# Designing an antibody Fv against a UPF0033 domain protein

The target is a UPF0033 domain-containing protein from Magnetovibrio sp.

Target sequence: MEKRLDLRGLSCPIPVLKANKAIRQMSAGDVLVCEVTDPASPGDFQNFCSSTGHQLISCETHDASWVLIIKLSA

Starting Fv, numbered sequentially along each chain: VH: EVQLVESGGGVVQPGGSLRLSCAASGFSVSDSILHWVRQAPGKGLEWVSVIIALVNAIYYADSVKGRFSISRDDSKNSLYLQMNSLRTEDTALYYCAKQEVILDDETDKTYPFLDVWGQGTTVTVSS VL: QSVLTQPPSASGTPGQRVTISCSGSSSIMGRLDINWYQQLPGTAPKLLIYSNNQRASGVPDRFSGSKSGTSASLAISGLQSEDEADYYCAADERNARWVFGGGTKLTVL

Predicted complex (target, then binder):
């Protein structure tokens, strides 16, 4: 299962808070795709994934935004 | 029941150090947004510092940067404030506070607020 | 300057309606939602209003908040002696970095 979140225009810590909320409704192996514009978000999501055990698969840069792809672990 | 209990306040001389503790119960500090807010005698509230556990981010008020250090210990479910190079203007009642953020999925709006406060612990810096 | 300005004092008699203002620059007030906190003598602050006009759980409906232009207001109708307290407006200025107004001491005559 893949879920997409449009988190553009939101500032730290809100993108990670919304991602964490969405993850509570998801299962291991599912994929979360987050679109963000806060330059703090790539680092925030790296820290979030490191502390929770979720896998940050990719962080694609698109001009003034990022697309973060996260694979959920158990 | 969600609670915050501060301790570690006392009387110190200028230039001294003190470490405040905030014991949390009813929730986990490891996924919380926790603050120190102080109030000098007869004065208003002044924000001091925050730790945002989920992203491991820490911020300070300009008045305390380089002198104060916020930290947490998840195994003890506690928040700390290490205060160094204390000045008389640091004299205050120090509160810890928990931030809640309501995430409204229908409007995509978010509503942050400080909903749980401790009773505070008093720090007096005097010569 | 991200300063929230409140009158230092306000007063009223029981049963009256009083308002407490909170103002700031147009850049701050146009961007930020305002919270209100009550601090009874000798106690910790208590949340009254979040998101400009939303009452916190357990707060009586005689407390209300509003924001228009560069100003926010806390209104207390049916003033009671127990409302004598300090009142603070506050905002999450940036990334959980809070700013508080200077506070308004409300006296109930």
């Amino acid at each position: 299962m893949e879920k997409r979140l449009d988190l553009r225009g939101l500032s730290c810590p809100i993108p990670v808070l919304k991602a964490n909320k969405a993850i509570r409704q998801m299962s291991a192996g599912d994929v979360l795709v987050c679109e963000v514009t806060d330059p703090a978000s790539p680092g925030d999501f790296q820290n979030f994934c490191s502390s929770t055990g979720h896998q940050l698969i990719s962080c694609e840069t698109h001009d003034a935004s990022w697309v973060l792809i996260i694979k959920l672990s158990a | 029941e969600v609670q915050l209990v501060e301790s570690g306040g006392g009387v110190v001389q200028p230039g001294g150090s003190l470490r405040l503790s905030c014991a949390a119960s009813g929730f986990s500090v490891s996924d919380s947004i926790l603050h120190w807010v102080r109030q000098a005698p007869g004065k208003g509230l002044e924000w001091v510092s925050v730790i945002i556990a989920l992203v491991n981010a820490i911020y300070y008020a300009d008045s305390v940067k380089g002198r104060f250090s916020i930290s947490r210990d998840d195994s003890k479910n506690s928040l700390y404030l290490q205060m160094n190079s204390l000045r008389t203007e640091d004299t205050a009642l120090y509160y810890c506070a928990k931030q809640e953020v309501i995430l409204d999925d229908e409007t995509d709006k978010t509503y942050p607020f400080l909903d749980v406060w401790g009773q505070g612990t008093t720090v007096t810096v005097s010569s | 300057q991200s300063v929230l300005t409140q009158p230092p004092s306000a007063s009223g008699t029981p049963g009256q309606r009083v308002t407490i203002s909170c103002s700031g620059s147009s850049s701050i007030m146009g961007r930020l939602d305002i919270n209100w906190y009550q601090q009874l003598p000798g106690t910790a602050p208590k949340l009254l209003i979040y998101s400009n006009n939303q009452r916190a759980s357990g707060v009586p409906d005689r407390f209300s908040g509003s924001k228009s232009g560069t100003s926010a207001s806390l209104a207390i109708s049916g003033l009671q002696s127990e409302d004598e307290a300090d009142y603070y407006c506050a905002a999450d200025e940036r990334n959980a970095r809070w700013v508080f107004g200077g506070g308004t001491k409300l006296t109930v005559l």

Every structure and binding outcome here is a computed prediction, not a laboratory measurement.

## 1. Heavy-chain position 57

Does lysine in place of heavy-chain Ala57 damage binding to the target? It doesn't; predicted binding improves over the starting design.

Alanine, in CDR-H2, makes no lasting contact. Lysine is long and positively charged, and it forms a salt bridge with Asp44 on a target helix, which probably explains the gain. This candidate becomes the current lead.

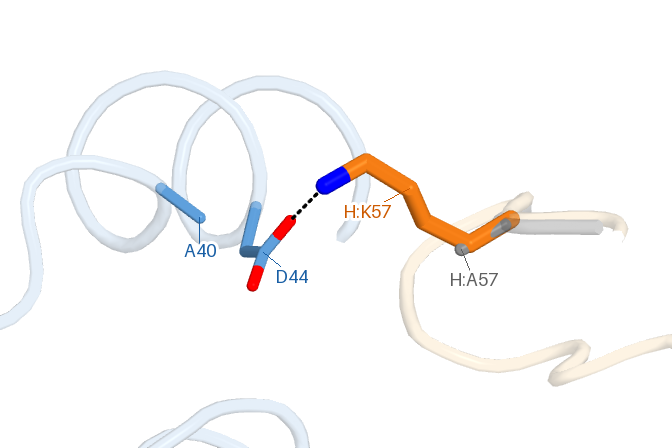
Lysine in place of heavy-chain Ala57 near target Ala40 and Asp44, with the old side chain gray, the new one orange and target residues blue. Only one of the repeated predictions is pictured each time, with dashes for its possible hydrogen bonds; the text follows the consensus of the predictions, so the two can differ.

## 2. Heavy-chain positions 54 and 108

Do tryptophan in place of heavy-chain Leu54 and valine in place of heavy-chain Asp108 weaken the interaction? Yes, the predicted interaction is far weaker.

Leu54 rests against target Val16, Asn20 and Phe48, while Asp108 has no regular partner. The candidate cannot be placed reliably on the target, so there are no new contacts to read. Tryptophan may be too bulky, but neither substitution is isolated, and both are dropped.

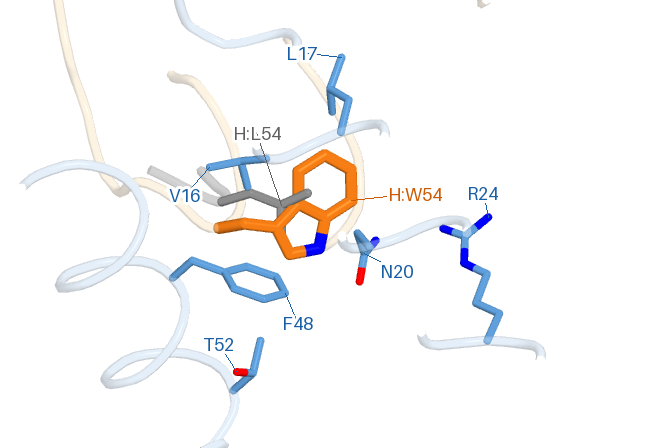
Tryptophan in place of heavy-chain Leu54, with target Val16, Asn20 and Phe48.

## 3. Heavy-chain positions 54 and 57

With phenylalanine in place of heavy-chain Leu54 and alanine in place of heavy-chain Lys57, does binding go up, go down or stay flat? Down, according to the prediction.

The ring lies against target Pro13, Val16 and Leu17, giving up leucine's contacts with Asn20 and Phe48. Alanine loses the salt bridge to target Asp44, and light-chain Asn95 loses a hydrogen bond to the backbone of target Cys12. Either substitution could be responsible, and the lead keeps Leu54 and Lys57.

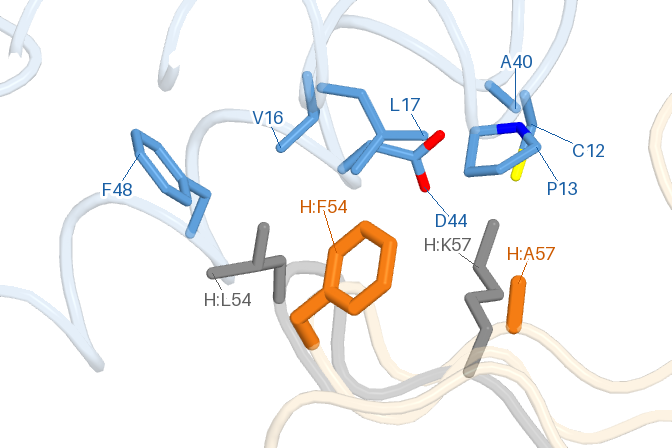
Phenylalanine in place of heavy-chain Leu54 and alanine in place of Lys57, with target Pro13, Val16, Leu17 and Asp44.

## 4. Heavy-chain positions 55 and 103

Which is predicted to bind more tightly, the current lead or a candidate with leucine in place of heavy-chain Val55 and phenylalanine in place of heavy-chain Leu103? The lead is, and it stays.

Leu55 keeps valine's contacts with target Val16, Asp44 and Asn47 and adds Pro13. Phe103, in CDR-H3, still meets target Leu17, Lys18 and Lys21, but the backbone hydrogen bond to Lys21 is gone, as is light-chain Asn95's bond to target Cys12. Those losses may outweigh the added contact.

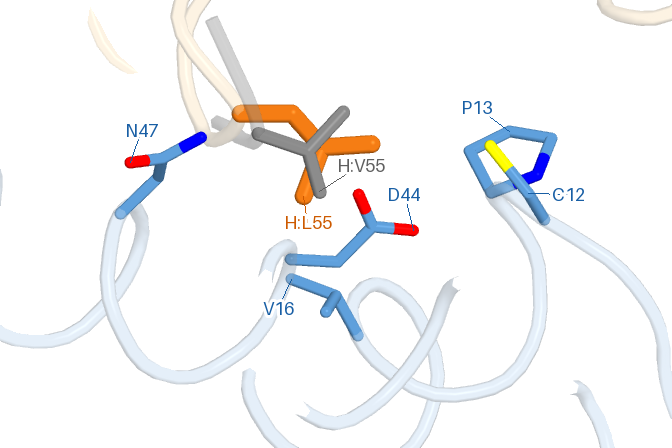
Leucine in place of heavy-chain Val55, with target Pro13, Val16, Asp44 and Asn47.

## 5. Heavy-chain position 54

With only phenylalanine in place of heavy-chain Leu54, does the candidate retain less predicted affinity than the current lead? Yes, it is expected to retain less.

Again the ring leaves target Asn20 and Phe48 for Pro13 and Leu17. Lys57 is present this time, so phenylalanine alone is enough to do harm. Leucine stays; its smaller, branched shape seems to fit between the two target helices better than a flat ring.

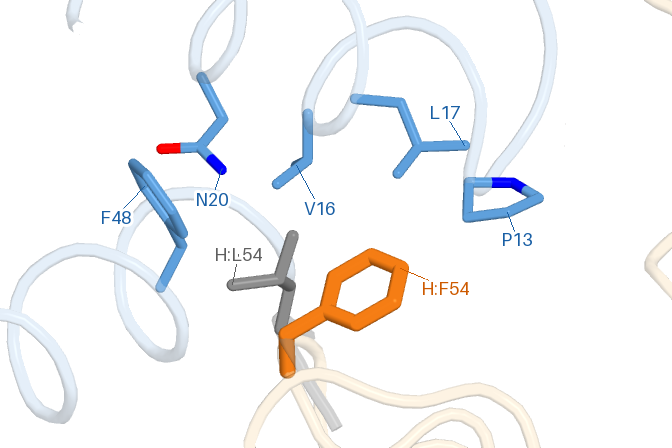
Phenylalanine in place of heavy-chain Leu54, with target Pro13, Val16, Leu17, Asn20 and Phe48.

## 6. Heavy-chain positions 52 and 107

Do phenylalanine in place of heavy-chain Ile52 and isoleucine in place of heavy-chain Thr107 improve binding, or are they a liability? They are a large predicted liability, and are discarded.

Phe52 touches target Pro13, as isoleucine does. Position 107 loses a faint contact with target Lys18, and light-chain Asn95 loses its bond to target Cys12. These modest changes do not explain so large a drop.

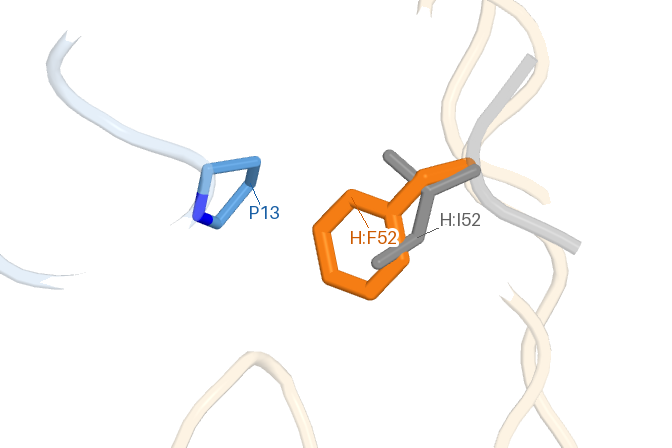
Phenylalanine in place of heavy-chain Ile52, with target Pro13.

## 7. Heavy-chain position 103

Does phenylalanine in place of heavy-chain Leu103, by itself, damage binding? It does; predicted binding suffers, so leucine remains.

Both side chains lie along target Leu17, Lys18 and Lys21, where the lysines' carbon stems offer a nonpolar surface. With phenylalanine, however, the backbone hydrogen bond to Lys21 disappears, perhaps because the ring shifts the loop. A new salt bridge from heavy-chain Asp108 to target Lys18 does not make up the difference.

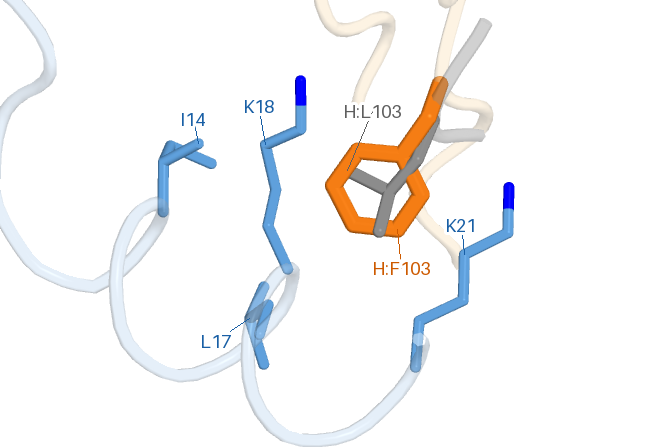
Phenylalanine in place of heavy-chain Leu103, with target Leu17, Lys18 and Lys21.

## 8. Heavy-chain position 101

Does methionine in place of heavy-chain Val101 weaken the interaction? Yes, it weakens the modelled interaction, and valine is kept.

Valine sits against target Leu17. Methionine reaches Ile14 as well, but heavy-chain Leu103 stops resting on target Lys21 and light-chain Asn95 loses its bond to target Cys12. The longer side chain appears to buy its extra contact by unsettling other parts of the interface.

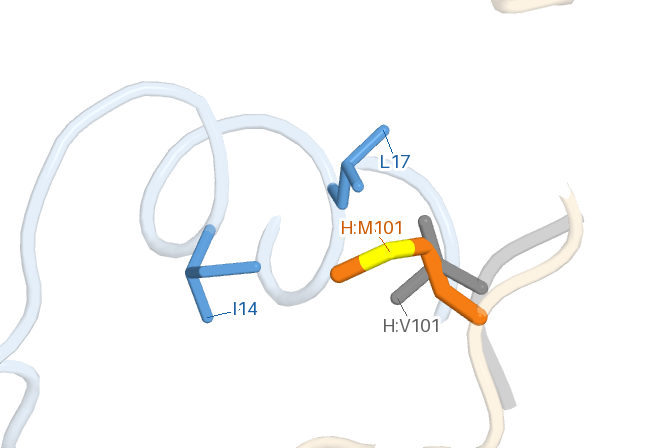
Methionine in place of heavy-chain Val101, with target Ile14 and Leu17.

## 9. Heavy-chain position 103

With asparagine in place of heavy-chain Leu103, is binding up, down or flat? Predicted binding is far down, and the lead is unchanged.

Asparagine trades leucine's contacts with target Leu17, Lys18 and Lys21 for a hydrogen bond to Lys18. The salt bridge from heavy-chain Asp105 to target Lys21 also breaks, although heavy-chain Asp31 and Asp108 gain bridges to target Arg24 and Lys18. Nonpolar coverage seems to matter more here than added polar pairs.

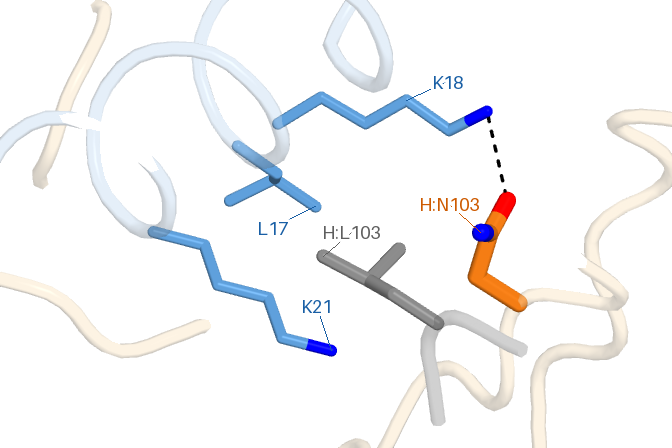
Asparagine in place of heavy-chain Leu103, with target Leu17, Lys18 and Lys21.

## 10. Heavy-chain positions 101 and 108

Which is expected to bind more tightly, a candidate with proline in place of heavy-chain Val101 and tryptophan in place of heavy-chain Asp108, or the current lead? The lead, by a wide predicted margin, so it carries on.

Proline still touches target Leu17, and tryptophan finds Leu10 and Lys18, where aspartate has no lasting contact. Yet heavy-chain Leu103 comes away from target Leu17 and Lys21. Either proline's rigid backbone or tryptophan's bulk could be reshaping CDR-H3.

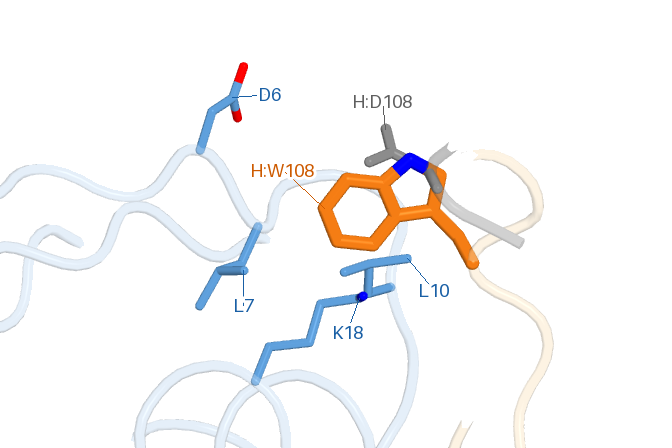
Tryptophan in place of heavy-chain Asp108, with target Leu10 and Lys18.

## 11. Heavy-chain positions 55 and 56

With isoleucine in place of heavy-chain Val55 and glutamine in place of heavy-chain Asn56, does the candidate retain less computed affinity than the current lead? No, it is predicted to hold more, and it becomes the lead.

Isoleucine preserves valine's contacts and adds target Pro13. Glutamine, one carbon longer than asparagine, still leans on target Asn47 and now hydrogen-bonds to its backbone and to Ser51. The backbone of heavy-chain Leu54 also bonds to target Ser51. Leu55 reached Pro13 in candidate 4 without an overall gain, so the hydrogen bonds are a plausible cause, though neither substitution is tested alone.

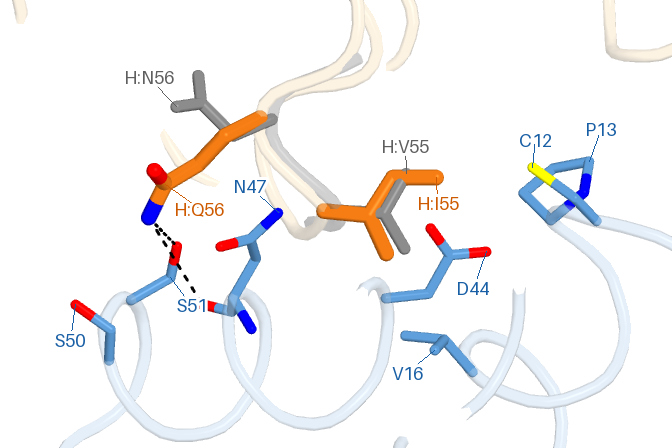
Isoleucine in place of heavy-chain Val55 and glutamine in place of Asn56, with target Pro13, Val16, Asn47 and Ser51.

## 12. Heavy-chain positions 52 and 54

Are leucine in place of heavy-chain Ile52 and phenylalanine in place of heavy-chain Leu54 an improvement or a liability? A large liability in the prediction, and neither is kept.

Leu52 meets target Pro13 more fully than isoleucine does. Phe54 again moves to target Pro13, Val16 and Leu17, abandoning Asn20 and Phe48 along with backbone hydrogen bonds to Phe48 and Ser51. That echoes candidate 5, though Leu52 may share the blame.

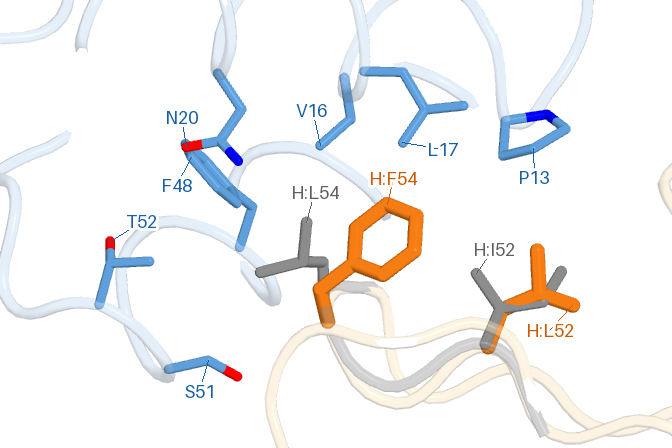
Phenylalanine in place of heavy-chain Leu54 and leucine in place of Ile52, with target Pro13, Asn20, Phe48 and Ser51.

## 13. Heavy-chain positions 103 and 112

Do phenylalanine in place of heavy-chain Leu103 and glutamine in place of heavy-chain Pro112 damage binding? They don't; predicted binding is about stable, and the lead stays.

Phe103 again keeps leucine's neighbors but lacks the backbone bond to target Lys21. Gln112 touches target Ile14, which proline does not, and heavy-chain Asp108 trades target Leu10 for a salt bridge with Lys18. Glutamine may offset the ring's cost, but the lead has also changed since candidate 7.

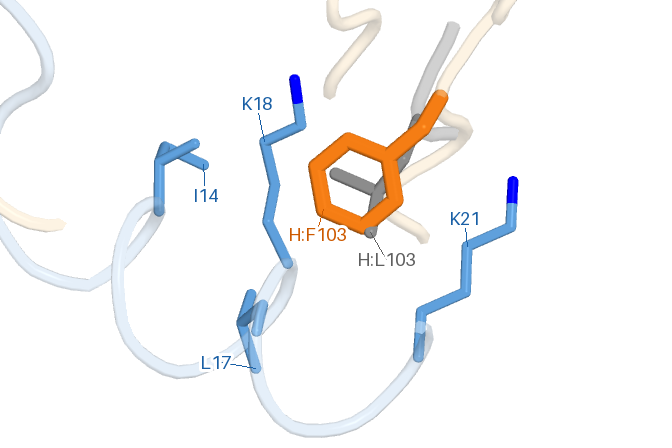
Phenylalanine in place of heavy-chain Leu103, with target Ile14, Leu17, Lys18 and Lys21.

## 14. Heavy-chain positions 103 and 108

Do phenylalanine in place of heavy-chain Leu103 and isoleucine in place of heavy-chain Asp108 weaken the interaction? Yes, the computed interaction weakens, and both are set aside.

Asp108 rests on target Leu10 in this lead, whereas isoleucine only grazes Leu10 and Lys18 and has no charge to pair with the lysine. Target Lys21 loses both its backbone-mediated bond with heavy-chain position 103 and its salt bridge with heavy-chain Asp105, which may account for the decline.

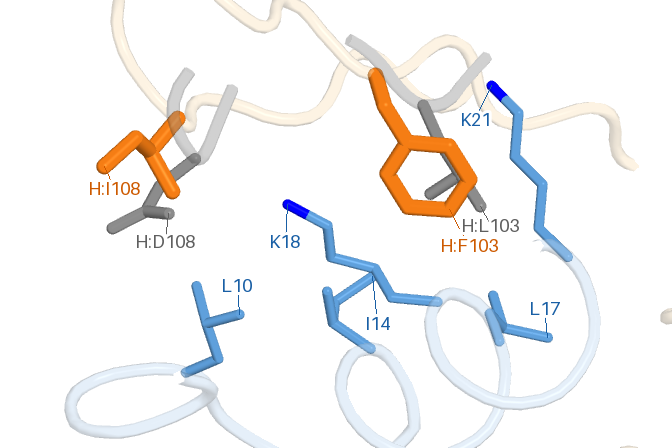
Phenylalanine in place of heavy-chain Leu103 and isoleucine in place of Asp108, with target Leu10, Lys18 and Lys21.

## 15. Heavy-chain position 33

With valine in place of heavy-chain Ile33, does binding go up, go down or stay flat? It goes far down in the prediction, so isoleucine stays.

Ile33, in CDR-H1, only brushes target Pro13 and Leu17. Valine, one carbon smaller, loses even that. In addition, heavy-chain Ile55 lets go of target Pro13, and heavy-chain Val101 and Leu103 both leave target Leu17. Ile33 probably supports the neighboring loops, making it more important than its own contacts suggest.

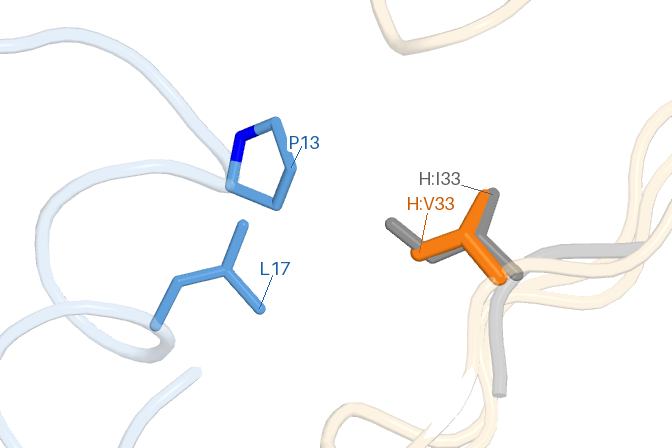
Valine in place of heavy-chain Ile33, with target Pro13 and Leu17.

## 16. Heavy-chain position 112

Which is predicted to bind more tightly, the current lead or a candidate with just glutamine in place of heavy-chain Pro112? Neither; they look equivalent in the prediction, and proline remains.

Glutamine adds only a glancing touch on target Ile14. Heavy-chain Asp108 swaps target Leu10 for a salt bridge with Lys18, and heavy-chain Ile55 loses target Pro13. These changes seem to cancel, so glutamine offers no benefit of its own.

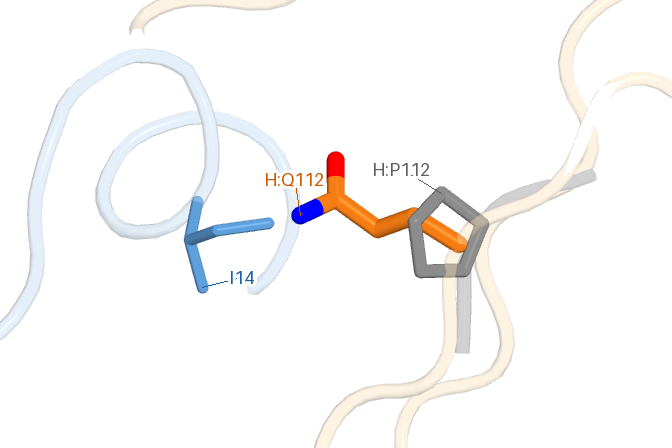
Glutamine in place of heavy-chain Pro112, with target Ile14.

## 17. Light-chain positions 54 and 96

With lysine in place of light-chain Gln54 and isoleucine in place of light-chain Ala96, does the candidate retain less modelled affinity than the current lead? No, its predicted affinity is higher, and it takes over as the lead.

Position 54, in CDR-L2, has no regular contact before or after. Ile96, in CDR-L3, skims target Cys12 and Pro13, which alanine does not. Light-chain Asn95 now settles against target Pro13, and heavy-chain Leu54 against target Val16. The added nonpolar bulk may seat the Fv more snugly, but a contribution from lysine cannot be excluded.

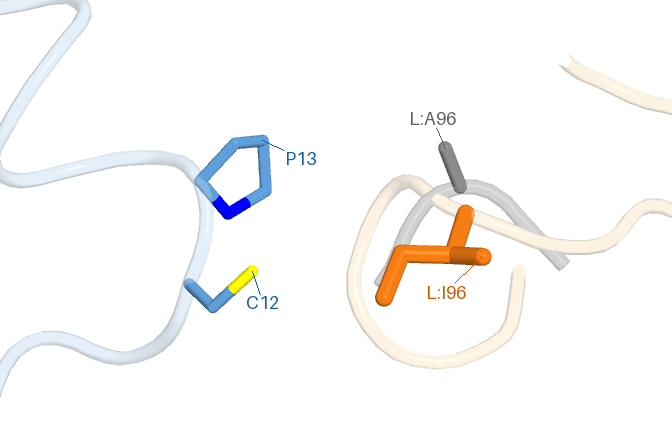
Isoleucine in place of light-chain Ala96, with target Cys12 and Pro13.

## 18. Heavy-chain positions 33 and 57

Do phenylalanine in place of heavy-chain Ile33 and phenylalanine in place of heavy-chain Lys57 improve binding, or are they a liability? They are predicted to be a severe liability, and the lead stands.

Phe33 adds target Pro13 to isoleucine's contact with Leu17, while Phe57 forfeits the salt bridge to target Asp44 and finds no other partner. Heavy-chain Leu54 loses target Val16 and its backbone bond with Phe48, and heavy-chain Ile55 loses target Pro13. Crowding at 33 and the missing charge at 57 could both contribute.

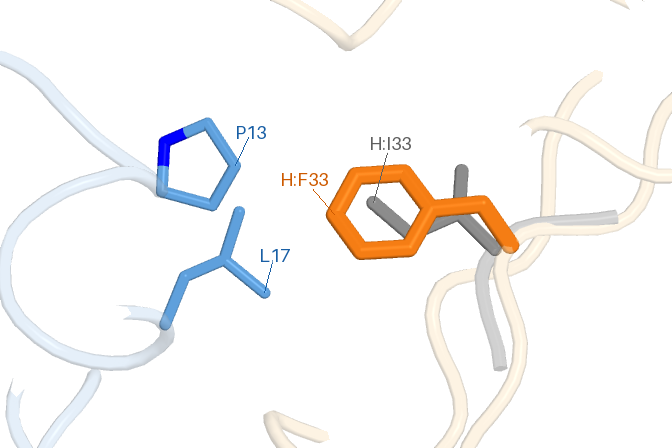
Phenylalanine in place of heavy-chain Ile33, with target Pro13 and Leu17.

## The resulting design

Candidate 17 is the best overall. It carries heavy-chain Ile55, Gln56 and Lys57 with light-chain Lys54 and Ile96. Its interface is modelled with confidence, and its predicted binding is far better than that of the starting design.

Final sequence: VH: EVQLVESGGGVVQPGGSLRLSCAASGFSVSDSILHWVRQAPGKGLEWVSVIIALIQKIYYADSVKGRFSISRDDSKNSLYLQMNSLRTEDTALYYCAKQEVILDDETDKTYPFLDVWGQGTTVTVSS VL: QSVLTQPPSASGTPGQRVTISCSGSSSIMGRLDINWYQQLPGTAPKLLIYSNNKRASGVPDRFSGSKSGTSASLAISGLQSEDEADYYCAADERNIRWVFGGGTKLTVL

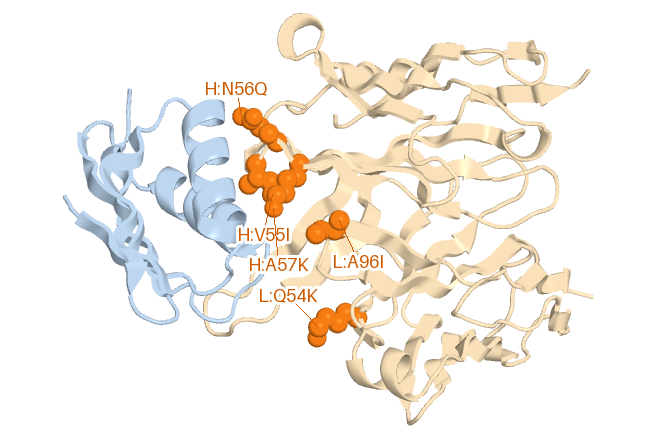
The whole final complex, with the target pale blue, the binder pale orange and side chains that differ from the start as orange spheres.

## What this target wants

The predictions favor branched aliphatic side chains over the target's nonpolar patch around Pro13, Val16 and Leu17. Heavy-chain Ile33, Val101 and Leu103 cover target Leu17, while heavy-chain Ile52 and Ile55 cover target Pro13. Heavy-chain Leu54 fits among target Val16, Asn20 and Phe48, with backbone bonds to Phe48 and Ser51. Heavy-chain Thr110 and light-chain Asn95 meet target Ile14.

Around that patch, they favor polar side chains with enough reach and matching charge: heavy-chain Lys57 for target Asp44, heavy-chain Gln56 for target Asn47 and Ser51, and heavy-chain Asp105 for target Lys21. Heavy-chain Gln56 is tested only in company with Ile55, and light-chain Ile96 only with light-chain Lys54, so the predictions support them as pairs.

In the heavy chain, the predictions disfavor an aromatic ring at 54, a smaller side chain at 33, methionine at 101 and asparagine at 103. Phenylalanine at 103 at best breaks even. Rings at 33, 52 and 57 and replacements for Asp108 appear only in unfavorable pairs, so the evidence against them is less direct. An extra contact is seldom favored when it displaces those already in place.